Substitutions in a minibinder against a bacterial cysteine-rich CPCC domain-containing protein

Target sequence: MHDIPCPCCGFLTLEGEYGSYAICPVCDWEDDPVQLANPASAGGANSRSLAEAQSAAMARYPASVEVAGGYGRSSGWRPLSSAELEAANARRAVKHWYATAIVLEPEAYWRVNENGASSEPAA

Starting binder, the first baseline: SLRDKNLSPAARREVGARAREQAIELTRRYVDGEVRFEDFSDDEVEVLEFVFRHRWGALAKVFSRAELERLHDDLVRYQ

Predicted structure:
């Protein structure tokens, strides 16, 4: 079983696959794979969207912070870019998102957009 | 209860975990035809509504979209 980054803070606090609903001990993000796939959506396991929660986490743990709570930070993780957040906002739907979830770390936005994404954080 | 605002963080995690486990089992019984929707108690419907609204991913990992949409339609009509 491999350590994977918390989608909210990037610290390696989760294991295996997303969707465990475990709560990150560093930033208190609950591992909701629907909110990972739909990062502008609030009101799932977390009242804030992933984008909103990341803004707070990056303020508390700026990119220069490599260790928190005894956990290392994934070098491959980053917060949502402005472009990624804009795309997520444009896709925001009133329908249920239950068919859209991310459970495998290689499917996450920081992995899929590794070579073509803007490096500028959304917040 | 699922909505008890005075629970500690640890207690809230335990209540949430039990709710997800129960919702998966209730959904399995419904999908397998062991129960009809009208056979669920009010407390069971409350658990299903909570998980469908706030922990959807737990069900989506186990059941197809079609299965979950069918049960969700019944939950909406229950109102």

All structures and binding effects here are predicted by computation, not measured in a laboratory.

1. Q: Binder R55 touches target Y21 and A45 and forms a salt bridge with E30, while binder R65 rests on target Y98 and A99. Is R55Y+R65P likely to gain or lose affinity? A: It is likely to gain, and becomes the baseline. Y55 lies against target Y21, E30 and A45, and P65 grazes I102. Binder R20 now pairs with target E30, perhaps making up for the lost salt bridge.

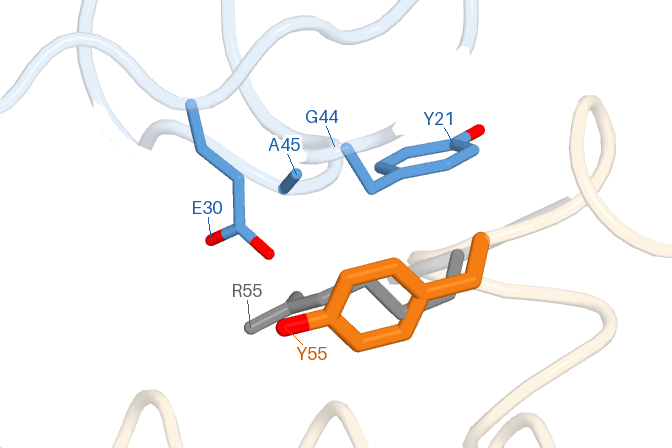
R55Y beside target Y21, E30 and A45, with the old side chain gray, the new one orange and target residues blue. Only one of the repeated predictions is pictured each time, with dashes for its possible hydrogen bonds; the text follows the consensus of the predictions, so the two can differ.

2. Q: Binder R20 and Y55 both contact target Y21 and E30. Is R20Y+Y55W bad news for binding? A: Yes, predicted binding suffers badly, and the baseline stays. No reliable pose emerges, possibly because target E30 loses its charged partner.

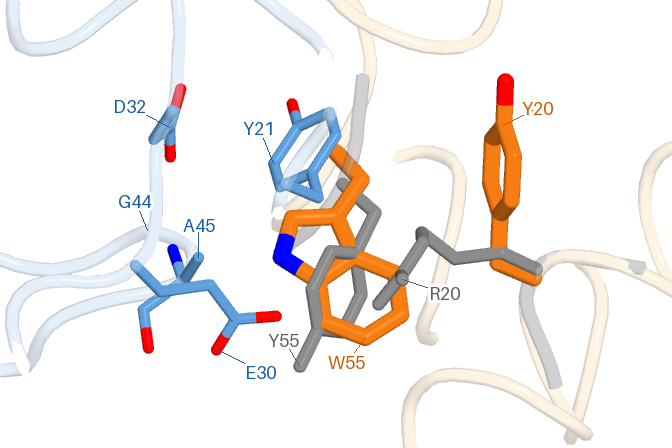
R20Y+Y55W overlaid on the earlier pose, near target Y21, E30 and A45.

3. Q: Binder H54 hydrogen-bonds to target G44 and A45, Y55 touches target Y21, W56 meets target V34, and F52 has no lasting contact. How does F52M+H54N+Y55G+W56Y fare against the baseline? A: It is predicted to fare far worse, with no dependable placement. Glycine may leave the binder's loop too flexible and strip away its packing.

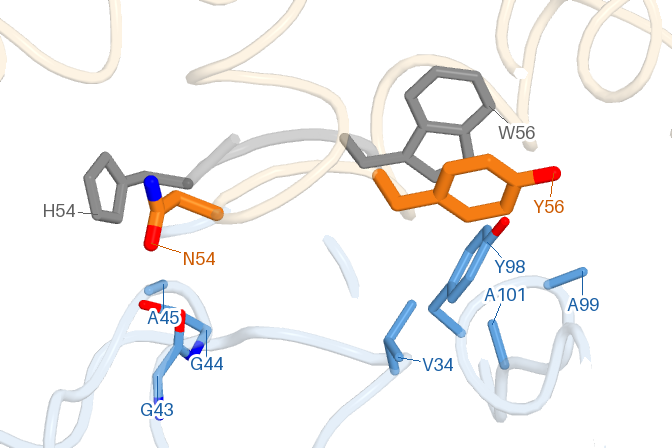
H54N+W56Y near target V34, G44 and A45.

4. Q: Binder R13 touches target I23, R20 and Y55 share target Y21 and E30, and E69 meets target W97. Does R13I+R20G+Y55R+E69R improve affinity? A: No, predicted affinity drops sharply, and the pose is uncertain. Glycine at 20 may both remove contacts and destabilise the binder's first helix.

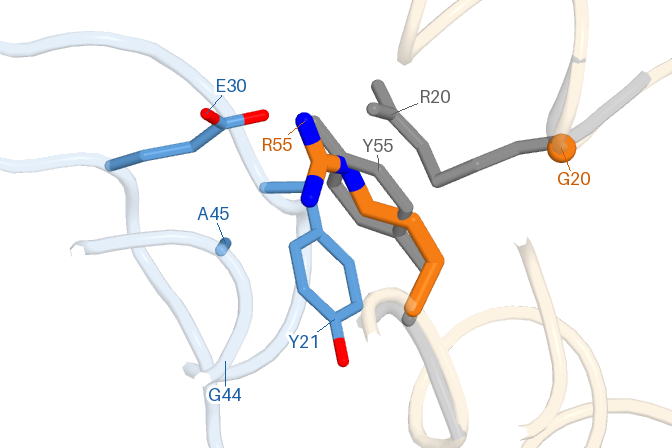
R20G+Y55R overlaid on the earlier pose, near target Y21 and E30.

5. Q: Binder H54 bonds to the target backbone at G44 and A45, and Y55 leans on target Y21, E30 and A45. How would binding shift with H54Y+Y55H? A: It would likely weaken greatly. The binder cannot be placed with confidence; swapping the two rings may spoil the fit around target A45.

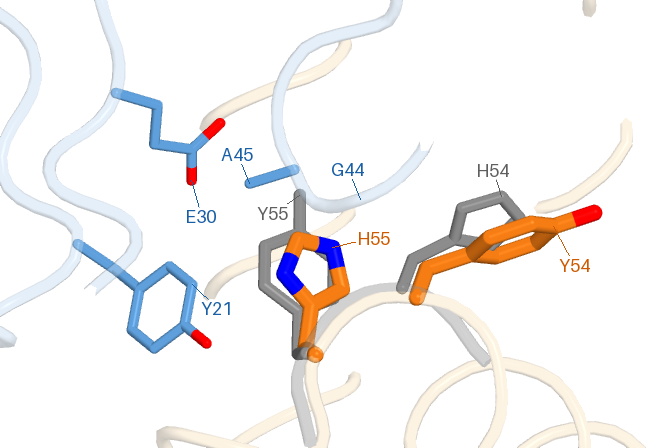
H54Y+Y55H overlaid on the earlier pose, near target Y21, G44 and A45.

6. Q: Binder Y55 and A58 both sit against target Y21. What is the effect of Y55F+A58E? A: Strongly unfavourable in the prediction, with no trustworthy pose. Phenylalanine removes only a hydroxyl, so the larger, charged glutamate beside the target's ring seems the likelier cause.

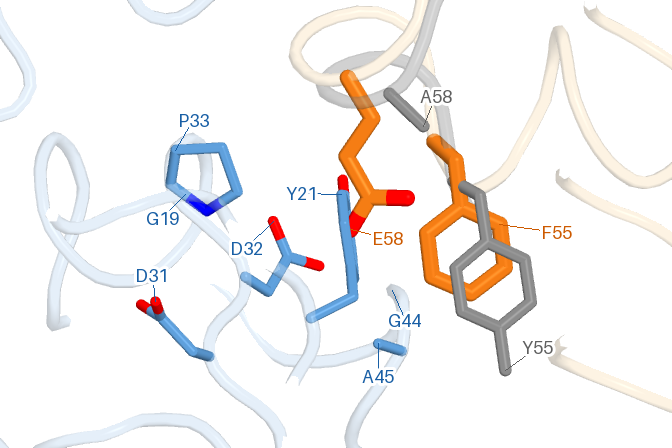
Y55F+A58E overlaid on the earlier pose, near target Y21, D31 and D32.

7. Q: Binder R13, Y55 and A60 touch target I23, Y21 and I102 respectively, and K61 bonds to the backbone of target G19. Is R13N+Y55L+A60L+K61F likely to gain or lose affinity? A: It is likely to lose a great deal, and the binder shifts. L55 keeps target Y21 and A45, F61 meets G19 and V103, and N13 and L60 make only glancing contact. Losing the G19 bond and the packing at 13 may contribute.

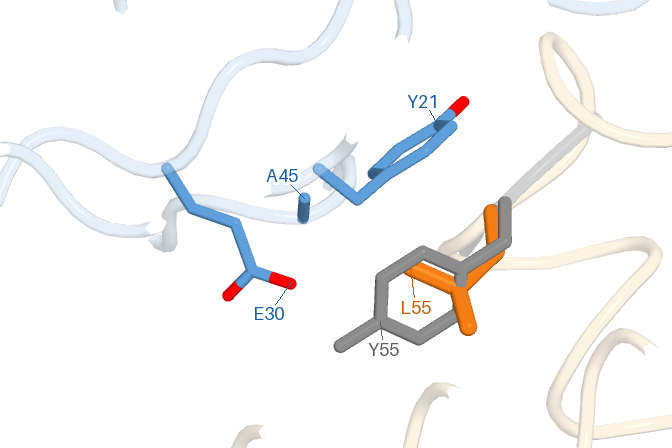
Y55L beside target Y21, E30 and A45.

8. Q: Binder R13, Y55 and W56 contact target I23, Y21 and V34 respectively, while H72 brushes target Y98. Is R13I+Y55F+W56M+H72V bad news? A: Yes, modelled binding suffers heavily, and no clear pose is found. Methionine may poorly replace tryptophan's broad surface, though any of the four substitutions could matter.

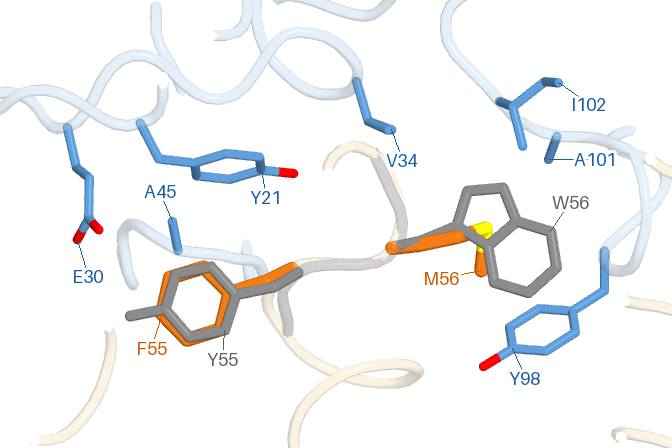
Y55F+W56M overlaid on the earlier pose, near target Y21, V34 and Y98.

9. Q: Binder R13 rests on target I23, and Y55 on target Y21, E30 and A45. How does R13E+Y55A fare? A: Far worse by prediction, without a credible pose. Alanine probably leaves a gap, and glutamate may be unwelcome near an acidic stretch of the target.

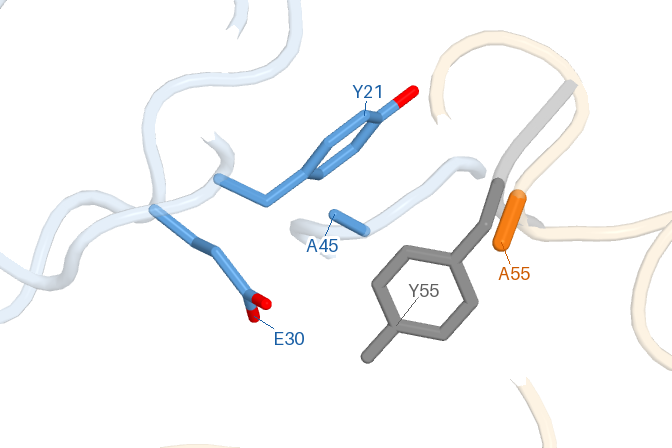
Y55A overlaid on the earlier pose, near target Y21, E30 and A45.

10. Q: Binder R13 again starts on target I23, and Y55 on target Y21, E30 and A45. Does R13Q+Y55R improve affinity? A: Yes, predicted affinity improves, and this becomes the baseline. R55 keeps those partners, adding a salt bridge to E30 and a hydrogen bond from its own backbone to Y21. Q13 touches target A22 and bonds to the I23 backbone, while binder R20 gains a bond to the backbone of target S20. These polar links plausibly explain the gain, and suggest that the other substitutions caused the loss in step 4.

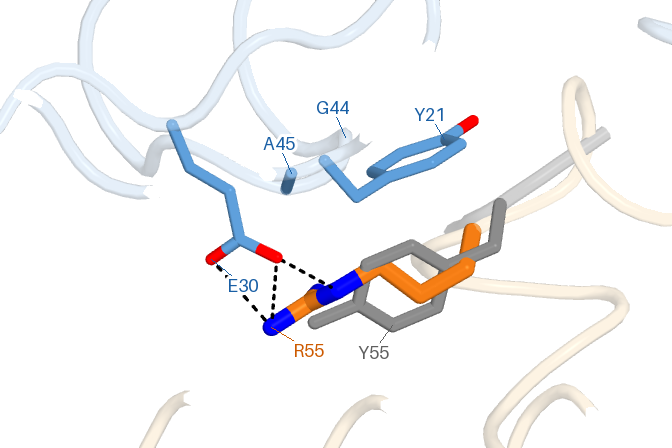
Y55R beside target Y21, E30 and A45.

11. Q: Binder R20, R55 and A58 all touch target Y21, R55 pairs with target E30, and K61 bonds to target G19. How would binding shift with R20F+R55H+A58Q+K61E? A: It would likely weaken severely, and the pose is unresolved. Removing so much positive charge probably suits this acidic site poorly.

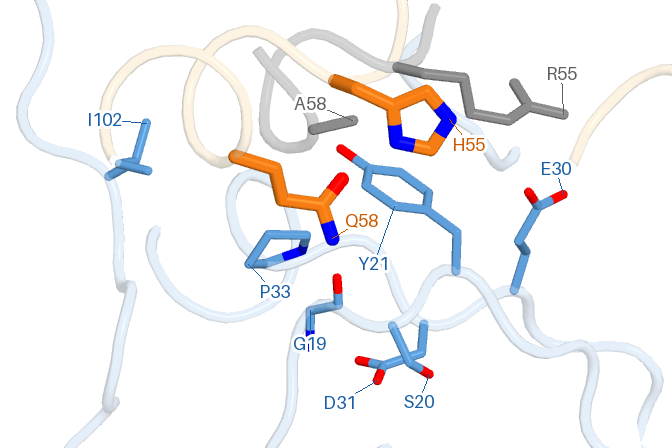
R55H+A58Q overlaid on the earlier pose, near target Y21 and E30.

12. Q: Binder R55 pairs with target E30, W56 and H72 share target Y98, and P65 has no stable contact. What is the effect of R55M+W56F+P65L+H72M? A: Highly unfavourable for computed binding, with no reliable placement. Methionine cannot form the salt bridge, and a smaller ring at 56 may cover target W97 and Y98 less well.

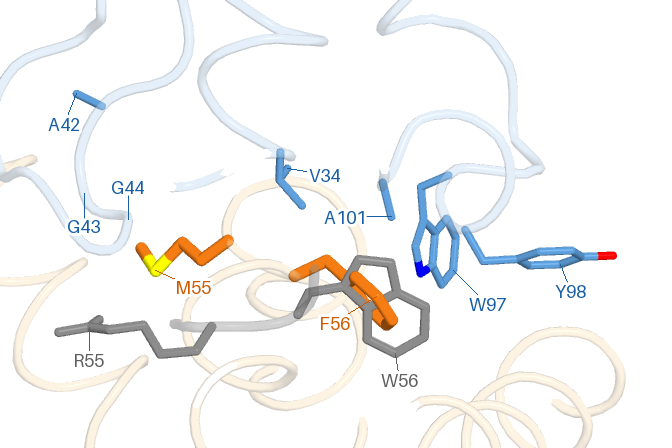
R55M+W56F near target V34, W97 and Y98.

13. Q: Binder R12 grazes target I23 and D28, while A58 touches and hydrogen-bonds to target Y21. Is R12M+A58W likely to gain or lose affinity? A: It is likely to lose heavily. W58 still meets Y21, but the binder moves, and M12 has no steady partner. Binder Q13 loses its bond to target I23, and R20 leaves target S20 and Y21. Tryptophan may simply be too bulky here.

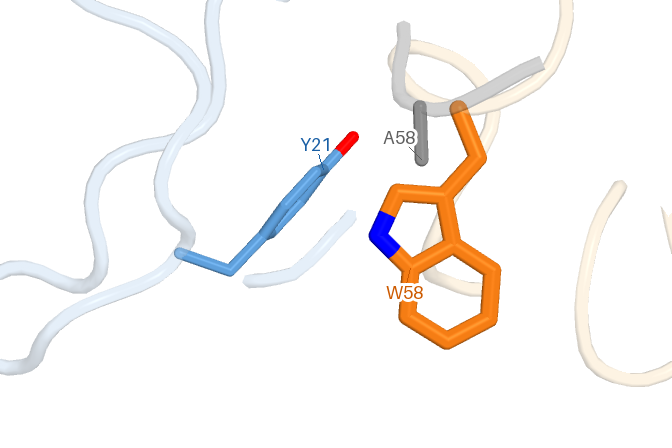
A58W beside target Y21.

14. Q: Binder Q13 bonds to the backbone of target I23, and R55 pairs with target E30. Is Q13K+R55I bad news? A: Yes, binding is expected to suffer greatly, and the pose is in doubt. Short, branched isoleucine offers E30 no charge, and lysine may not reproduce glutamine's bond.

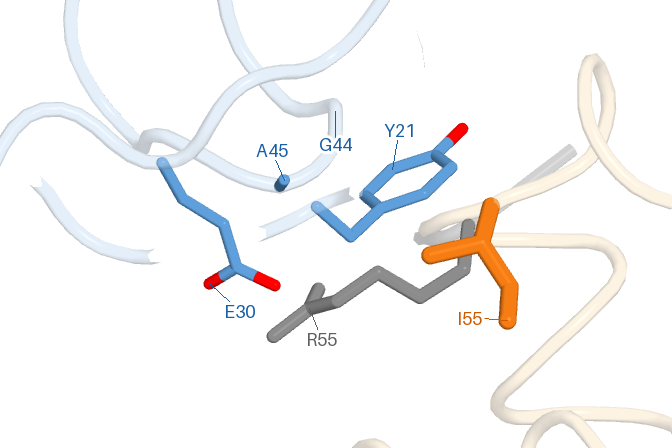
R55I overlaid on the earlier pose, near target Y21, E30 and A45.

15. Q: Binder R53 skims target G43, H54 bonds to target G44 and A45, G57 bonds to target Y21, and P65 lacks a steady partner. How does R53Y+H54G+G57I+P65V fare? A: It is predicted to fare better, and becomes the baseline. I57 nestles among target Y21, P33, V34 and I102, Y53 meets W97, and V65 brushes Y98. G54 and I57 retain the backbone bonds to A45 and Y21. Binder R12 also gains a salt bridge to target D28, F52 reaches target W97, and R55 bonds to the target A45 backbone. Added hydrophobic packing probably helps, though no substitution is tested alone.

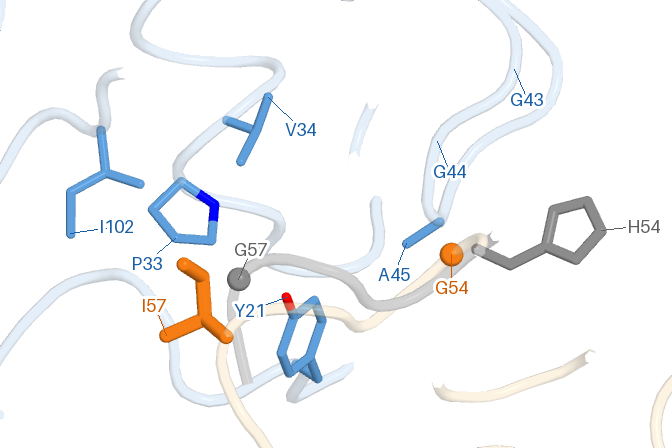
H54G+G57I near target Y21, P33, V34, A45 and I102.

16. Q: Binder F52 touches target W97, W56 touches both W97 and Y98, R55 pairs with target E30, and E21 has no lasting contact. Does E21V+F52M+R55Y+W56V improve affinity? A: No, predicted affinity falls steeply. M52 and V56 keep W97, Y55 hydrogen-bonds to E30, and V21 remains unengaged. The lost salt bridge and Y98 packing may be responsible.

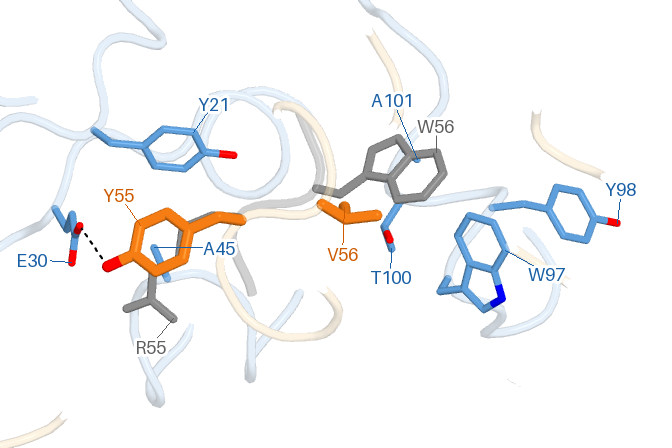
R55Y+W56V near target E30, W97 and Y98.

17. Q: Binder P9 rests on target P25, R12 pairs with target D28, I57 covers the patch around target V34, and A58 grazes target Y21. How would binding shift with P9V+R12K+I57N+A58D? A: It would likely weaken drastically, with no convincing pose. Asparagine and aspartate are probably costly to bury against this largely nonpolar patch.

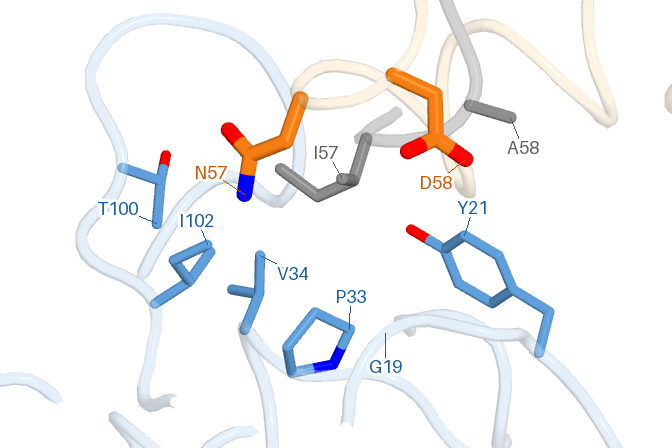
I57N+A58D overlaid on the earlier pose, near target Y21, P33, V34 and I102.

18. Q: Binder G54 and R55 both bond to the backbone of target A45, and R55 pairs with target E30. What is the effect of G54H+R55Y? A: Very unfavourable for predicted binding. H54 nevertheless adds bonds to target G43 and G44, and Y55 bonds to Y21 and E30. The lost salt bridge may matter, but both residues are present in the favourable step 1, so contacts do not fully explain the drop.

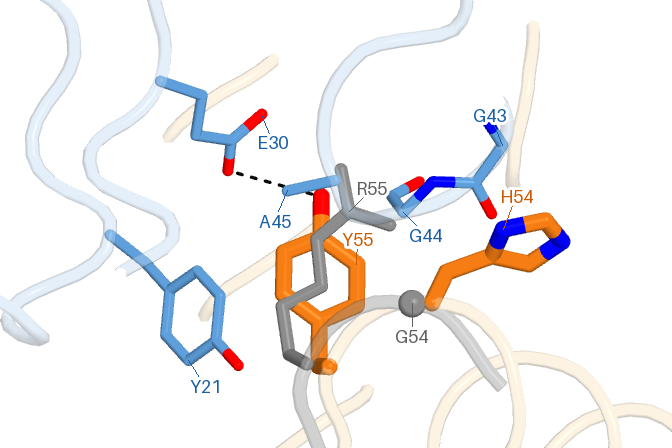
G54H+R55Y near target Y21, E30, G43 and G44.

19. Q: Binder Y53 lies on target W97, and R55 engages target Y21, E30 and A45. Is Y53I+R55P likely to gain or lose affinity? A: It is likely to lose a great deal, and no firm pose emerges. Proline removes the charge and may distort the loop, while isoleucine gives up an aromatic contact.

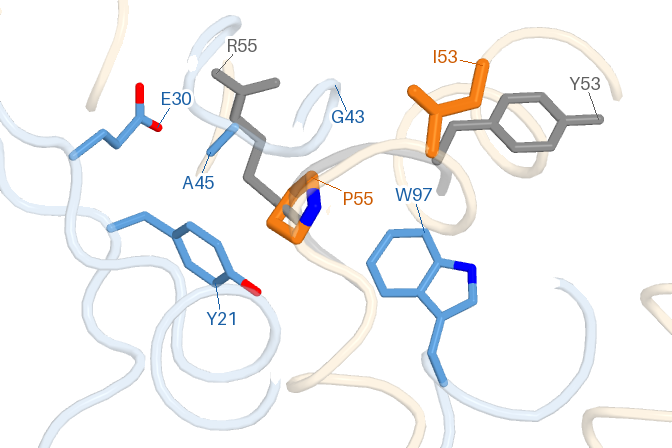
Y53I+R55P overlaid on the earlier pose, near target E30, A45 and W97.

The best design comes from step 15. It differs from the start by R13Q+R53Y+H54G+G57I+R65V and is predicted to bind far better, with a confidently modelled interface.

Final sequence: SLRDKNLSPAARQEVGARAREQAIELTRRYVDGEVRFEDFSDDEVEVLEFVFYGRWIALAKVFSVAELERLHDDLVRYQ

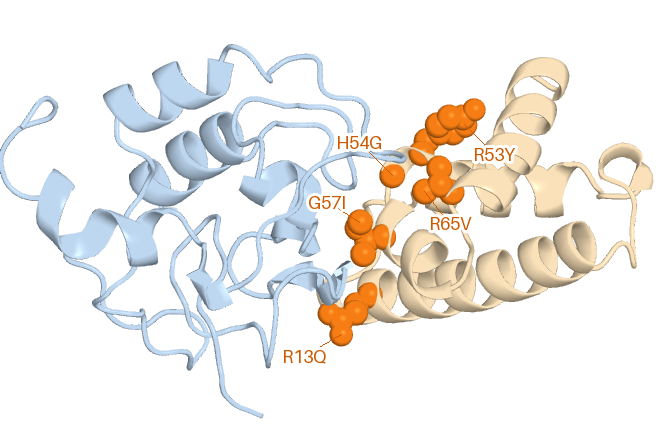
The whole final complex, with the target pale blue, the binder pale orange and side chains that differ from the start as orange spheres.

The predictions favour a binder centred on positions 54 to 57. Position 54 supplies a backbone bond to target A45, for which glycine suffices. Arginine at 55 lies along target Y21 and pairs with E30; tyrosine serves in one setting where binder R20 supplies that charge. Tryptophan at 56 covers target W97 and Y98, and isoleucine at 57 fills the patch formed by target Y21, P33, V34 and I102. Around this core, the predictions favour aromatic residues at 52 and 53 against target W97, and binder R12, Q13 and R20 for polar links to target D28, I23 and S20 respectively.

They disfavour variants with bulky or acidic residues at 58, smaller side chains at 56, a polar residue at 57, or no positive partner for target E30. Because every step combines substitutions, each of these preferences is an inference.